# Side-chain recognition between a minibinder and a DUF4198 protein

The target is a DUF4198 domain-containing protein from Campylobacter concisus.

Target sequence: MDKTKLDLKDLSDIQICRLMTITSKRVLNLGETNDFVTKPVGVKIEIVPLQNPAEFRVDKPFKLQVFADGKPLERAKLTGTFAGFLDHKHAFYGMTDEQGITEVLALRPGFWVFEVIYERPYPDAAKCDKETLKTTLSFEIKE

Starting binder sequence: MLIELIKLQLFIDKNGKEEIRRLAIDIEEKNDGSIRVRLRDLDKGISKTIDLKKSEKEKLSKLLEGFEDPDFDPFDFDFN

Structure prediction before any mutation:
């Protein structure tokens, strides 16, 4: 029995209700200077810079940490791109370690966006089947 | 430093009906530990500003936790 062909209907038909949430976190160097941006704000899936992004520079490694439900998320794929990257490819790929941390090397200046996508069953199965959580962190990187 | 959170929620029910919510939250923590929160409903064009004392940080955490629920209305959230 070809389980790909014969079972597709049974597998695919149960996945029609979805909640997709895209949470975009942008760090702006405005107002008072402080380090609160280096802490999670508390959303379900979150990327956190481990130092103030105003200090990030081209060709200088920096660290991002990924949290799920307030705990470090290991083995998460973190991707990055920058404004003007037109071929729909990512300019950075990383995998988080046991502490939810990946080291990033940005080779171009500008406005960068980093992304993690996480899919799981919706907590209230009576309401929906799945949720997809897409979280981003964006900031400017200077030369 | 200011954090801008923009949340887009797309709900697709079992009949293929789509519902979209677009909400924004601006968060600024000041050096004395107080927090300014600005809620914006981008679909209705309404906003609400909440100023929290340092001792009230838990209220922000509860707002953000509820923000993940499509049935939660942050404009009705009781900060008192």
């Amino acid at each position: 029995m070809d389980k790909t062909k014969l079972d597709l209907k049974d597998l695919s038909d149960i996945q029609i209700c979805r909640l997709m949430t895209i949470t975009s976190k942008r760090v702006l160097n405005l107002g008072e200077t402080n380090d609160f941006v280096t802490k999670p704000v508390g959303v379900k899936i979150e990327i956190v810079p481990l130092q103030n992004p105003a200090e990030f520079r081209v060709d200088k490694p920096f660290k991002l940490q990924v949290f799920a439900d307030g705990k470090p998320l290991e083995r998460a794929k973190l991707t990055g791109t920058f404004a003007g990257f037109l071929d729909h490819k990512h300019a950075f790929y990383g995998m988080t370690d046991e502490q939810g941390i990946t080291e990033v090397l940005a080779l171009r200046p500008g406005f960068w966006v980093f992304e993690v996508i996480y899919e799981r069953p919706y907590p209230d199965a009576a309401k929906c089947d799945k949720e997809t959580l897409k979280t981003t962190l964006s900031f400017e990187i200077k030369e | 430093m200011l954090i801008e959170l923009i949340k887009l929620q797309l709900f697709i029910d079992k009949n293929g009906k789509e519902e979209i919510r677009r909400l924004a939250i601006d968060i600024e923590e000041k050096n004395d530990g107080s927090i300014r929160v600005r809620l914006r409903d981008l679909d209705k064009g309404i906003s609400k500003t909440i100023d929290l004392k340092k001792s009230e940080k838990e209220k922000l955490s509860k707002l953000l936790e509820g923000f993940e629920d499509p049935d939660f209305d942050p404009f009705d959230f009781d900060f008192n």

All structures and outcomes here are computed, so each verdict reflects a prediction and not a measured affinity.

## The helices and the pairing strand

If the binder is given p.Pro74Phe, it will likely bind the target about as well as before. Neither proline nor phenylalanine makes a steady target contact from this position in helix 2. The starting design remains the parent sequence, the best so far and the basis for the next mutant.

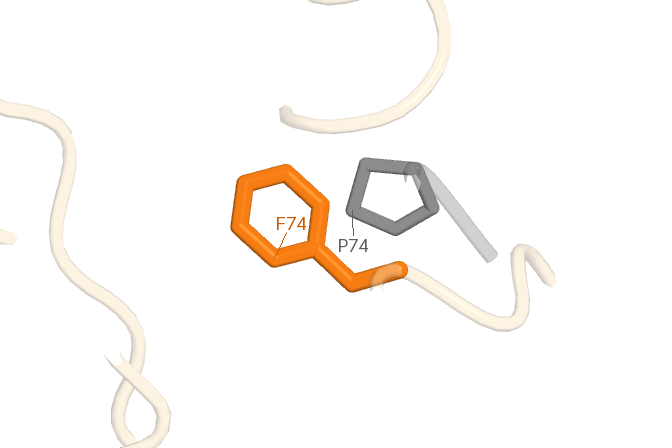
The site of p.Pro74Phe, with the old side chain gray and the new one orange; target residues, blue in these close-ups, are too distant to appear. These views use one predicted model apiece and draw its polar contacts as dashes; only those that persist from model to model count as bonds in the text.

The prediction for p.Glu4Tyr + p.Leu10Gln + p.Lys14Arg + p.Glu68Gln is essentially unaltered binding. Binder positions 4 and 10, in strand 1, keep their backbone hydrogen bonds to target Arg26 and Met20. In the binder's loops, Arg14 gains a salt bridge to target Asp129 but leaves Ile16, while Gln68 moves its hydrogen bond from the backbone of target Lys44 to that of Gly42. Gains and losses may cancel, and none of the mutations is kept.

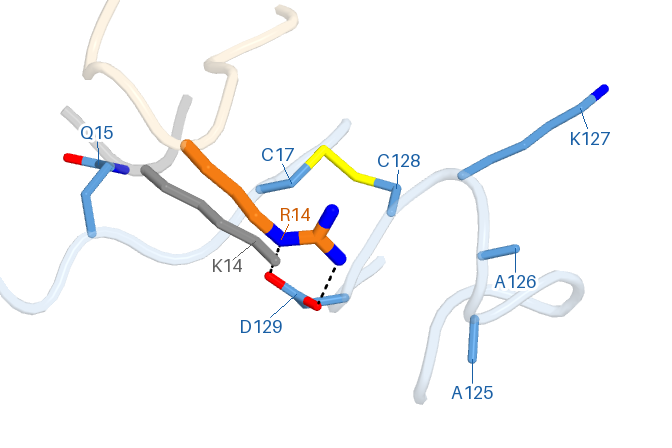
The p.Lys14Arg site near target Cys17 and Asp129.

The mutant p.Ile3Leu is likely on par with the parent sequence, which stays. In strand 1, leucine still rests against target Lys25 and Phe36, though it loses Val37 and Val41. Either aliphatic shape seems adequate for this largely nonpolar patch.

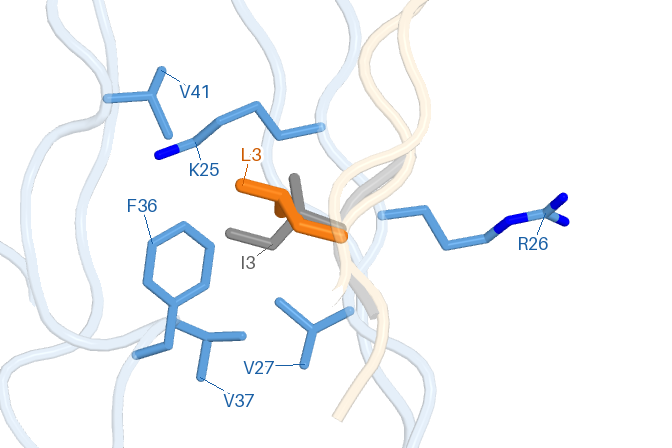
The p.Ile3Leu site beside target Lys25, Phe36, Val37 and Val41.

If p.Leu5Ile + p.Leu10Tyr + p.Lys59Phe + p.Leu64Phe is introduced, the predicted verdict is a large improvement. Binder Tyr10 adds packing against target Met20 to its backbone bond. In helix 1, Phe64 covers target Val41, Gly42 and Val43, where leucine reached only Val41. Binder Ile5 keeps target Lys25 but loses Val41, and position 59 has no steady contact before or after. Aromatic rings covering more nonpolar surface are a plausible cause, although no single mutation can be credited. All four enter the parent sequence.

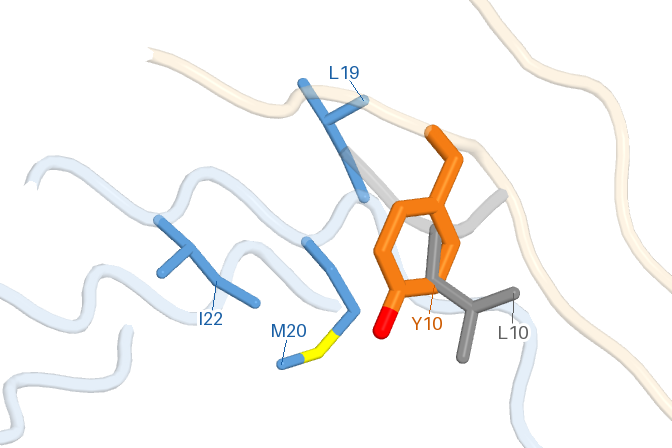
The p.Leu10Tyr site with target Leu19, Met20 and Ile22.

Given p.Gln9Tyr + p.Ile50Val + p.Phe64Val + p.Glu68Lys, the binder will likely bind much worse. No reliable complex emerges, so only the old contacts offer clues. Binder Gln9 hydrogen-bonds to target Thr21, Phe64 covers the valine patch, Glu68 lies against target Lys44, and Ile50 has no steady contact. Shrinking the side chain at 64 or bringing a positive charge near Lys44 could each be costly. The mutant is discarded.

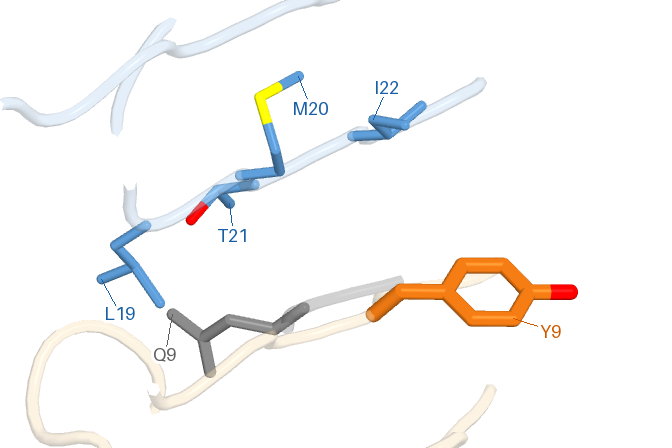
The p.Gln9Tyr site near target Leu19 and Thr21, with the mutant laid onto the parent's pose.

## The strand opposite target Arg26

Modelling of p.Glu4Leu gives greatly impaired binding. In the current parent sequence, Glu4 forms a salt bridge with target Arg26 as well as a backbone bond. Leucine keeps only the backbone bond, the binder shifts, and its Phe11 loses target Tyr122 and Cys128. The charge pair may help hold the strand in place, and Glu4 stays.

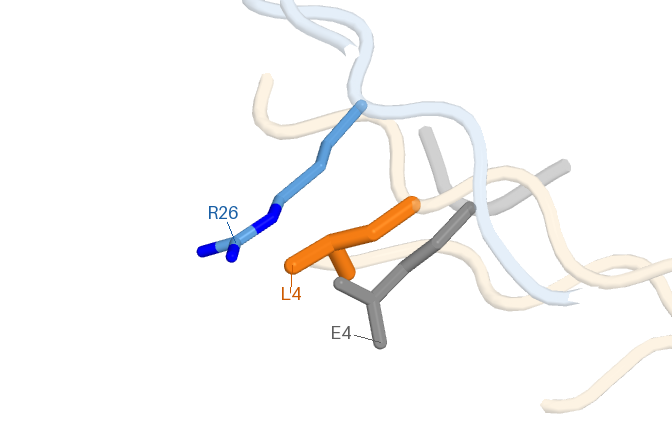
The p.Glu4Leu site opposite target Arg26.

The mutant p.Glu4Pro + p.Leu8Ile + p.Leu60Phe + p.Glu68Asp is likely far looser than the parent sequence and is set aside. It cannot be placed with confidence. In the parent, binder Leu8 pairs with target Ile22, Leu60 touches target Phe36, and Glu68 bonds to target Lys44. Proline at 4 has neither a charge nor a backbone NH for pairing with Arg26, which makes it a suspect, though its effect is not isolated.

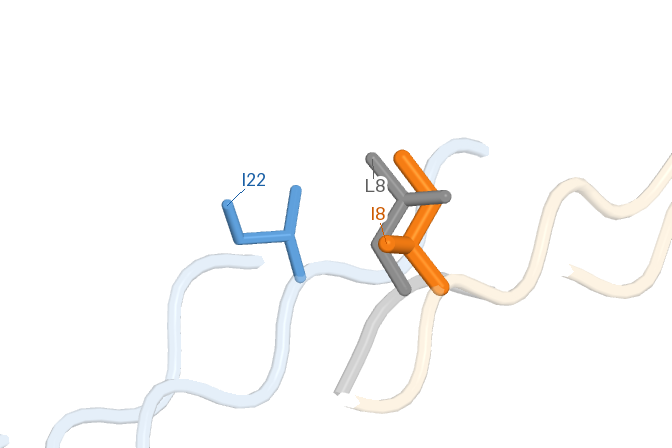
The p.Leu8Ile site beside target Ile22, with the mutant laid onto the parent's pose.

If p.Glu4Lys is introduced, a large impairment is expected. Lysine keeps the backbone bond and touches target Leu28, but replaces the salt bridge with a positive charge near target Arg26. Binder Gln9 also loses its hydrogen bond to target Thr21. Repulsion may contribute, though the leucine result suggests that losing the acid is enough. Glu4 is retained.

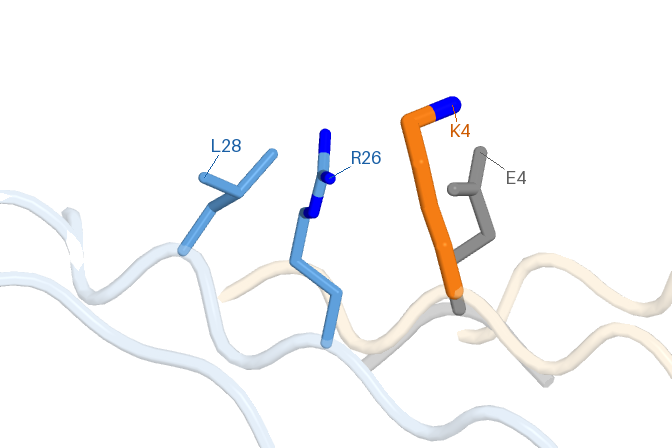
The p.Glu4Lys site with target Arg26 and Leu28.

With p.Glu4Tyr alone, the binder will likely bind much worse, so the parent sequence stands. No dependable pose is found, and tyrosine cannot supply the salt bridge. The same mutation was part of a neutral combination in the starting design, where Glu4 touched target Arg26 without that bridge. Its cost therefore seems to depend on the rest of the binder.

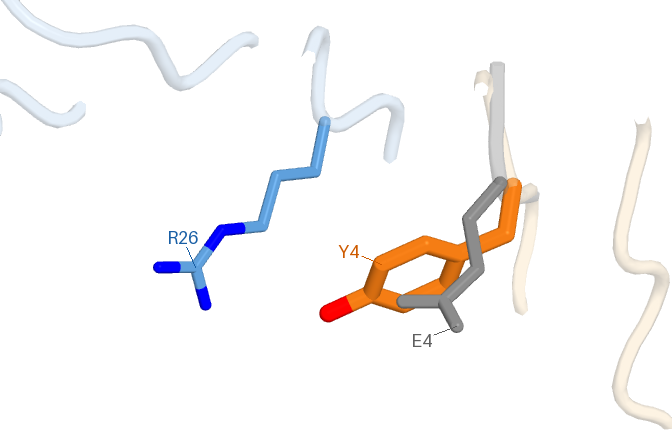
The p.Glu4Tyr site opposite target Arg26.

## The strand's far end, the loop and the helices

The prediction for p.Ile12Lys is severely impaired binding, without a credible pose. Binder Ile12 pairs with the backbone of target Arg18 and packs against that residue. Lysine would put like charges together and remove a branched side chain that favors strands, either of which could explain the result. Ile12 stays.

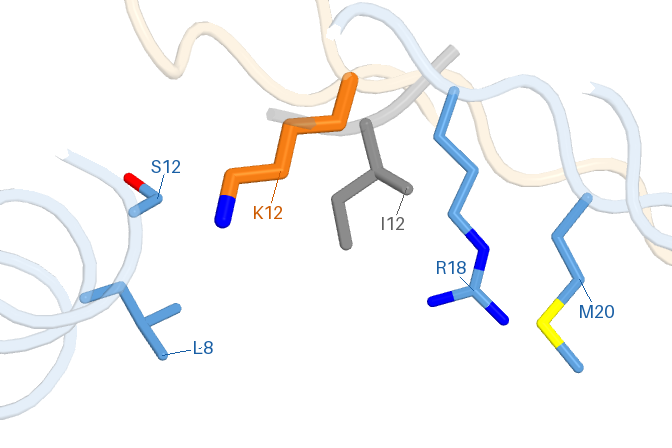
The p.Ile12Lys site near target Arg18 and Met20.

The mutant p.Glu68Ile is likely looser than the parent sequence and is not kept. Isoleucine cannot make the glutamate's hydrogen bond to the backbone of target Lys44. It settles on target Gly42 and Val43, while binder Phe64 loses both. The loop appears to give up a polar anchor for surface that was already covered.

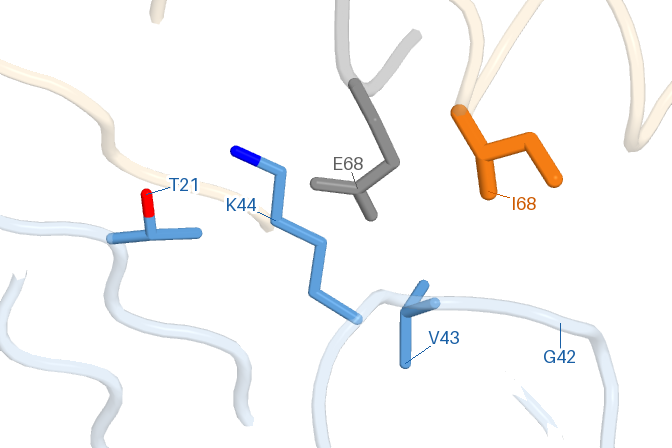
The p.Glu68Ile site with target Gly42, Val43 and Lys44.

If p.Asp78Tyr is introduced, the computed verdict is improvement. Neither residue makes a steady target contact from this site in helix 2. Elsewhere, binder Glu68 gains packing against target Thr21 and Val43, and binder Pro70 against target Leu19. An indirect effect on the loop is possible, but the contacts do not show how it would arise. Tyr78 joins the parent sequence.

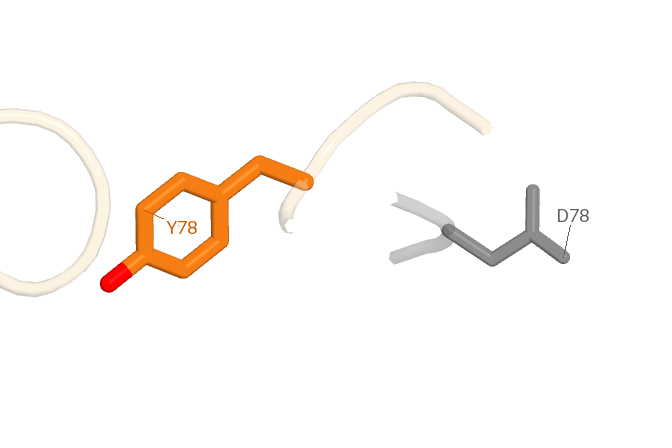
The p.Asp78Tyr site, with the old binder laid onto the new pose and no target residue close enough to draw.

If the binder is given p.Leu2Val + p.Phe64Tyr + p.Glu68Trp + p.Pro70Ile, it will likely bind far worse. The pose shifts, and binder position 2 pairs with target Arg26 in place of Leu28, suggesting a slipped strand. Binder Tyr64 keeps the valine patch, Trp68 lacks the hydrogen bond to target Lys44, and Ile70 trades target Leu19 for Leu8, Tyr122, Lys127 and Cys128. The new contacts evidently do not compensate, and all four mutations are dropped.

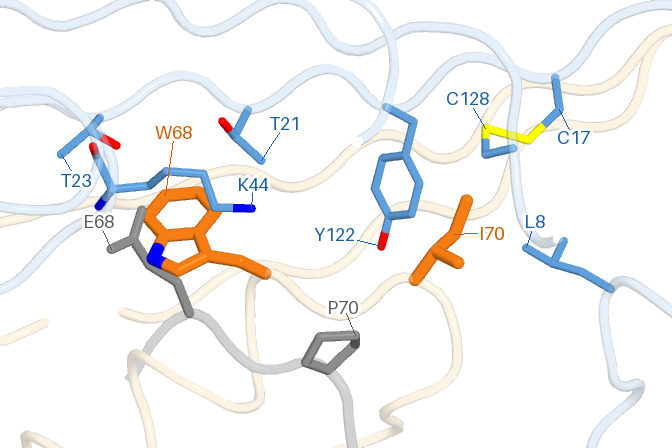
The p.Glu68Trp + p.Pro70Ile sites near target Thr21, Lys44, Tyr122 and Cys128.

## The middle of the strand and the flanking contacts

Modelling of p.Phe11Met gives greatly impaired binding. In strand 1, the binder's phenylalanine lies against target Leu19, Tyr122, Lys127 and Cys128, whereas methionine reaches only Cys17. A broad, rigid ring probably fills this site in a way that a flexible chain cannot. Phe11 stays.

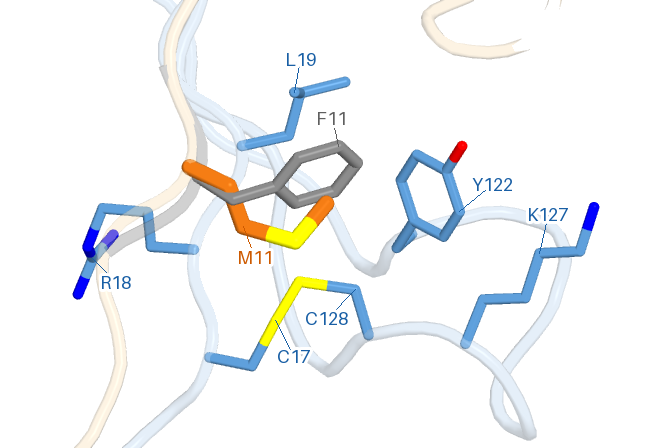
The p.Phe11Met site among target Cys17, Leu19, Tyr122, Lys127 and Cys128.

The mutant p.Tyr10Asn is likely much looser than the parent sequence and is not adopted. Asparagine keeps the backbone bond to target Met20 but loses the packing, and neighboring binder Phe11 lets go of target Tyr122 and Lys127. Leucine and glutamine also lacked this packing in earlier designs, so the ring plausibly contributes to the predicted gain of the combination that introduced it.

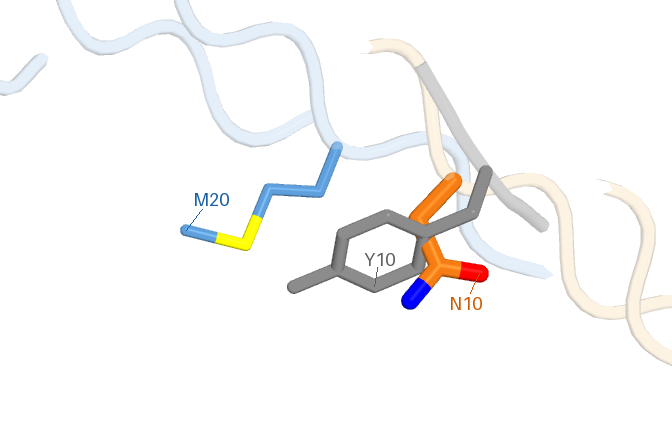
The p.Tyr10Asn site opposite target Met20.

If p.Leu60Ile is introduced, the expected verdict is impairment. Both isomers touch target Phe36 from helix 1, and the only contact lost is between binder Glu68 and target Thr21. The contacts explain little, although isoleucine's branching near the backbone generally suits a helix less well. Leu60 is retained.

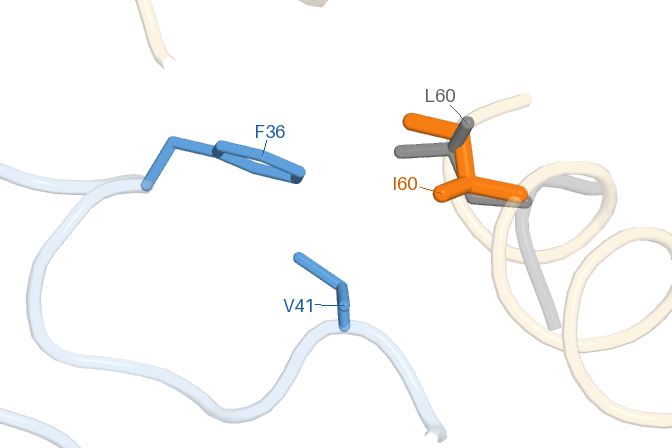
The p.Leu60Ile site near target Phe36 and Val41.

Given p.Leu2Glu + p.Glu4Tyr + p.Ile5Pro + p.Asp13Asn, the binder will likely bind much worse, and no trustworthy complex is obtained. In the parent, these strand positions meet target Leu28 and Leu30, Arg26, Lys25, and Cys17, respectively. A charge against leucines, a proline within the strand and the previously costly Tyr4 are all possible causes. None of the mutations is carried forward.

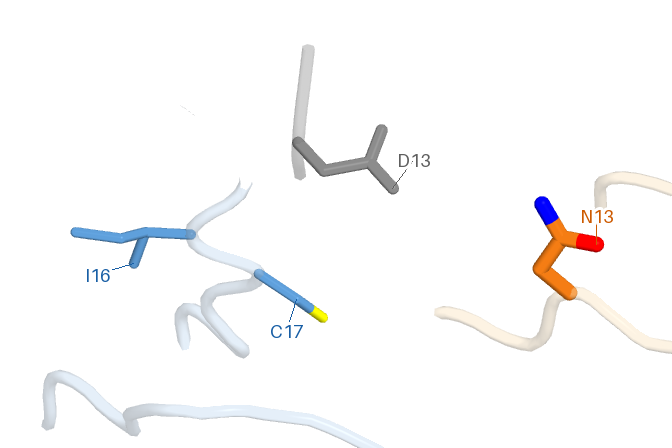
The p.Asp13Asn site near target Ile16 and Cys17, with the mutant laid onto the parent's pose.

The prediction for p.Asp71Val is strongly impaired binding. The binder's loop aspartate forms a salt bridge with target Lys127, whereas valine makes no steady contact. Binder Phe11 also loses target Lys127 and Tyr122, suggesting that the bridge helps organize the site around the ring. Asp71 stays.

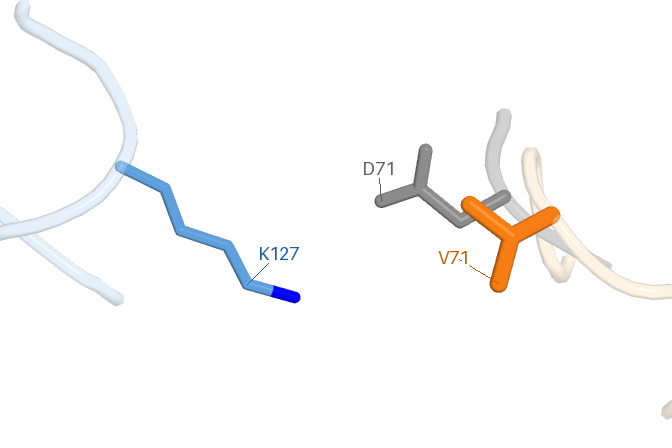
The p.Asp71Val site opposite target Lys127.

## The interface as a whole

The best design carries p.Leu5Ile + p.Leu10Tyr + p.Lys59Phe + p.Leu64Phe + p.Asp78Tyr. It has a confidently modelled interface and is predicted to bind far better than the starting design.

Final binder sequence: MLIEIIKLQYFIDKNGKEEIRRLAIDIEEKNDGSIRVRLRDLDKGISKTIDLKKSEKEFLSKLFEGFEDPDFDPFDFYFN

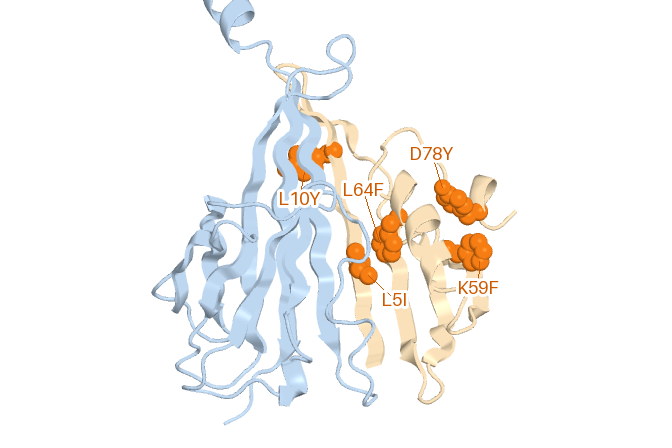
The final complex, with the target pale blue, the binder pale orange and the side chains that differ from the start as orange spheres.

The predictions favor a binder strand whose even positions from 2 to 12 pair with the target backbone from Leu28 to Arg18. Along it, they favor tyrosine at 10 against target Met20, phenylalanine at 11 against target Leu19, Tyr122, Lys127 and Cys128, and isoleucine at 12 against target Arg18. Binder position 3 appears to accept either isoleucine or leucine. In helix 1, leucine at 60 is preferred beside target Phe36, and phenylalanine at 64 seems to suit target Val41 to Val43, although it is never tested alone. Tyr78 is favored without any steady contact of its own.

The favored polar residues are acids: Asp71 for target Lys127, Glu68 for the backbone of target Lys44, and Glu4 opposite target Arg26, although that last salt bridge is not seen in the final model. The predictions argue against replacing these acids with nonpolar residues, placing lysine opposite the target's arginines, or giving up the rings at 10 and 11. Proline in the pairing strand is also best avoided, though it appears only in combined mutants.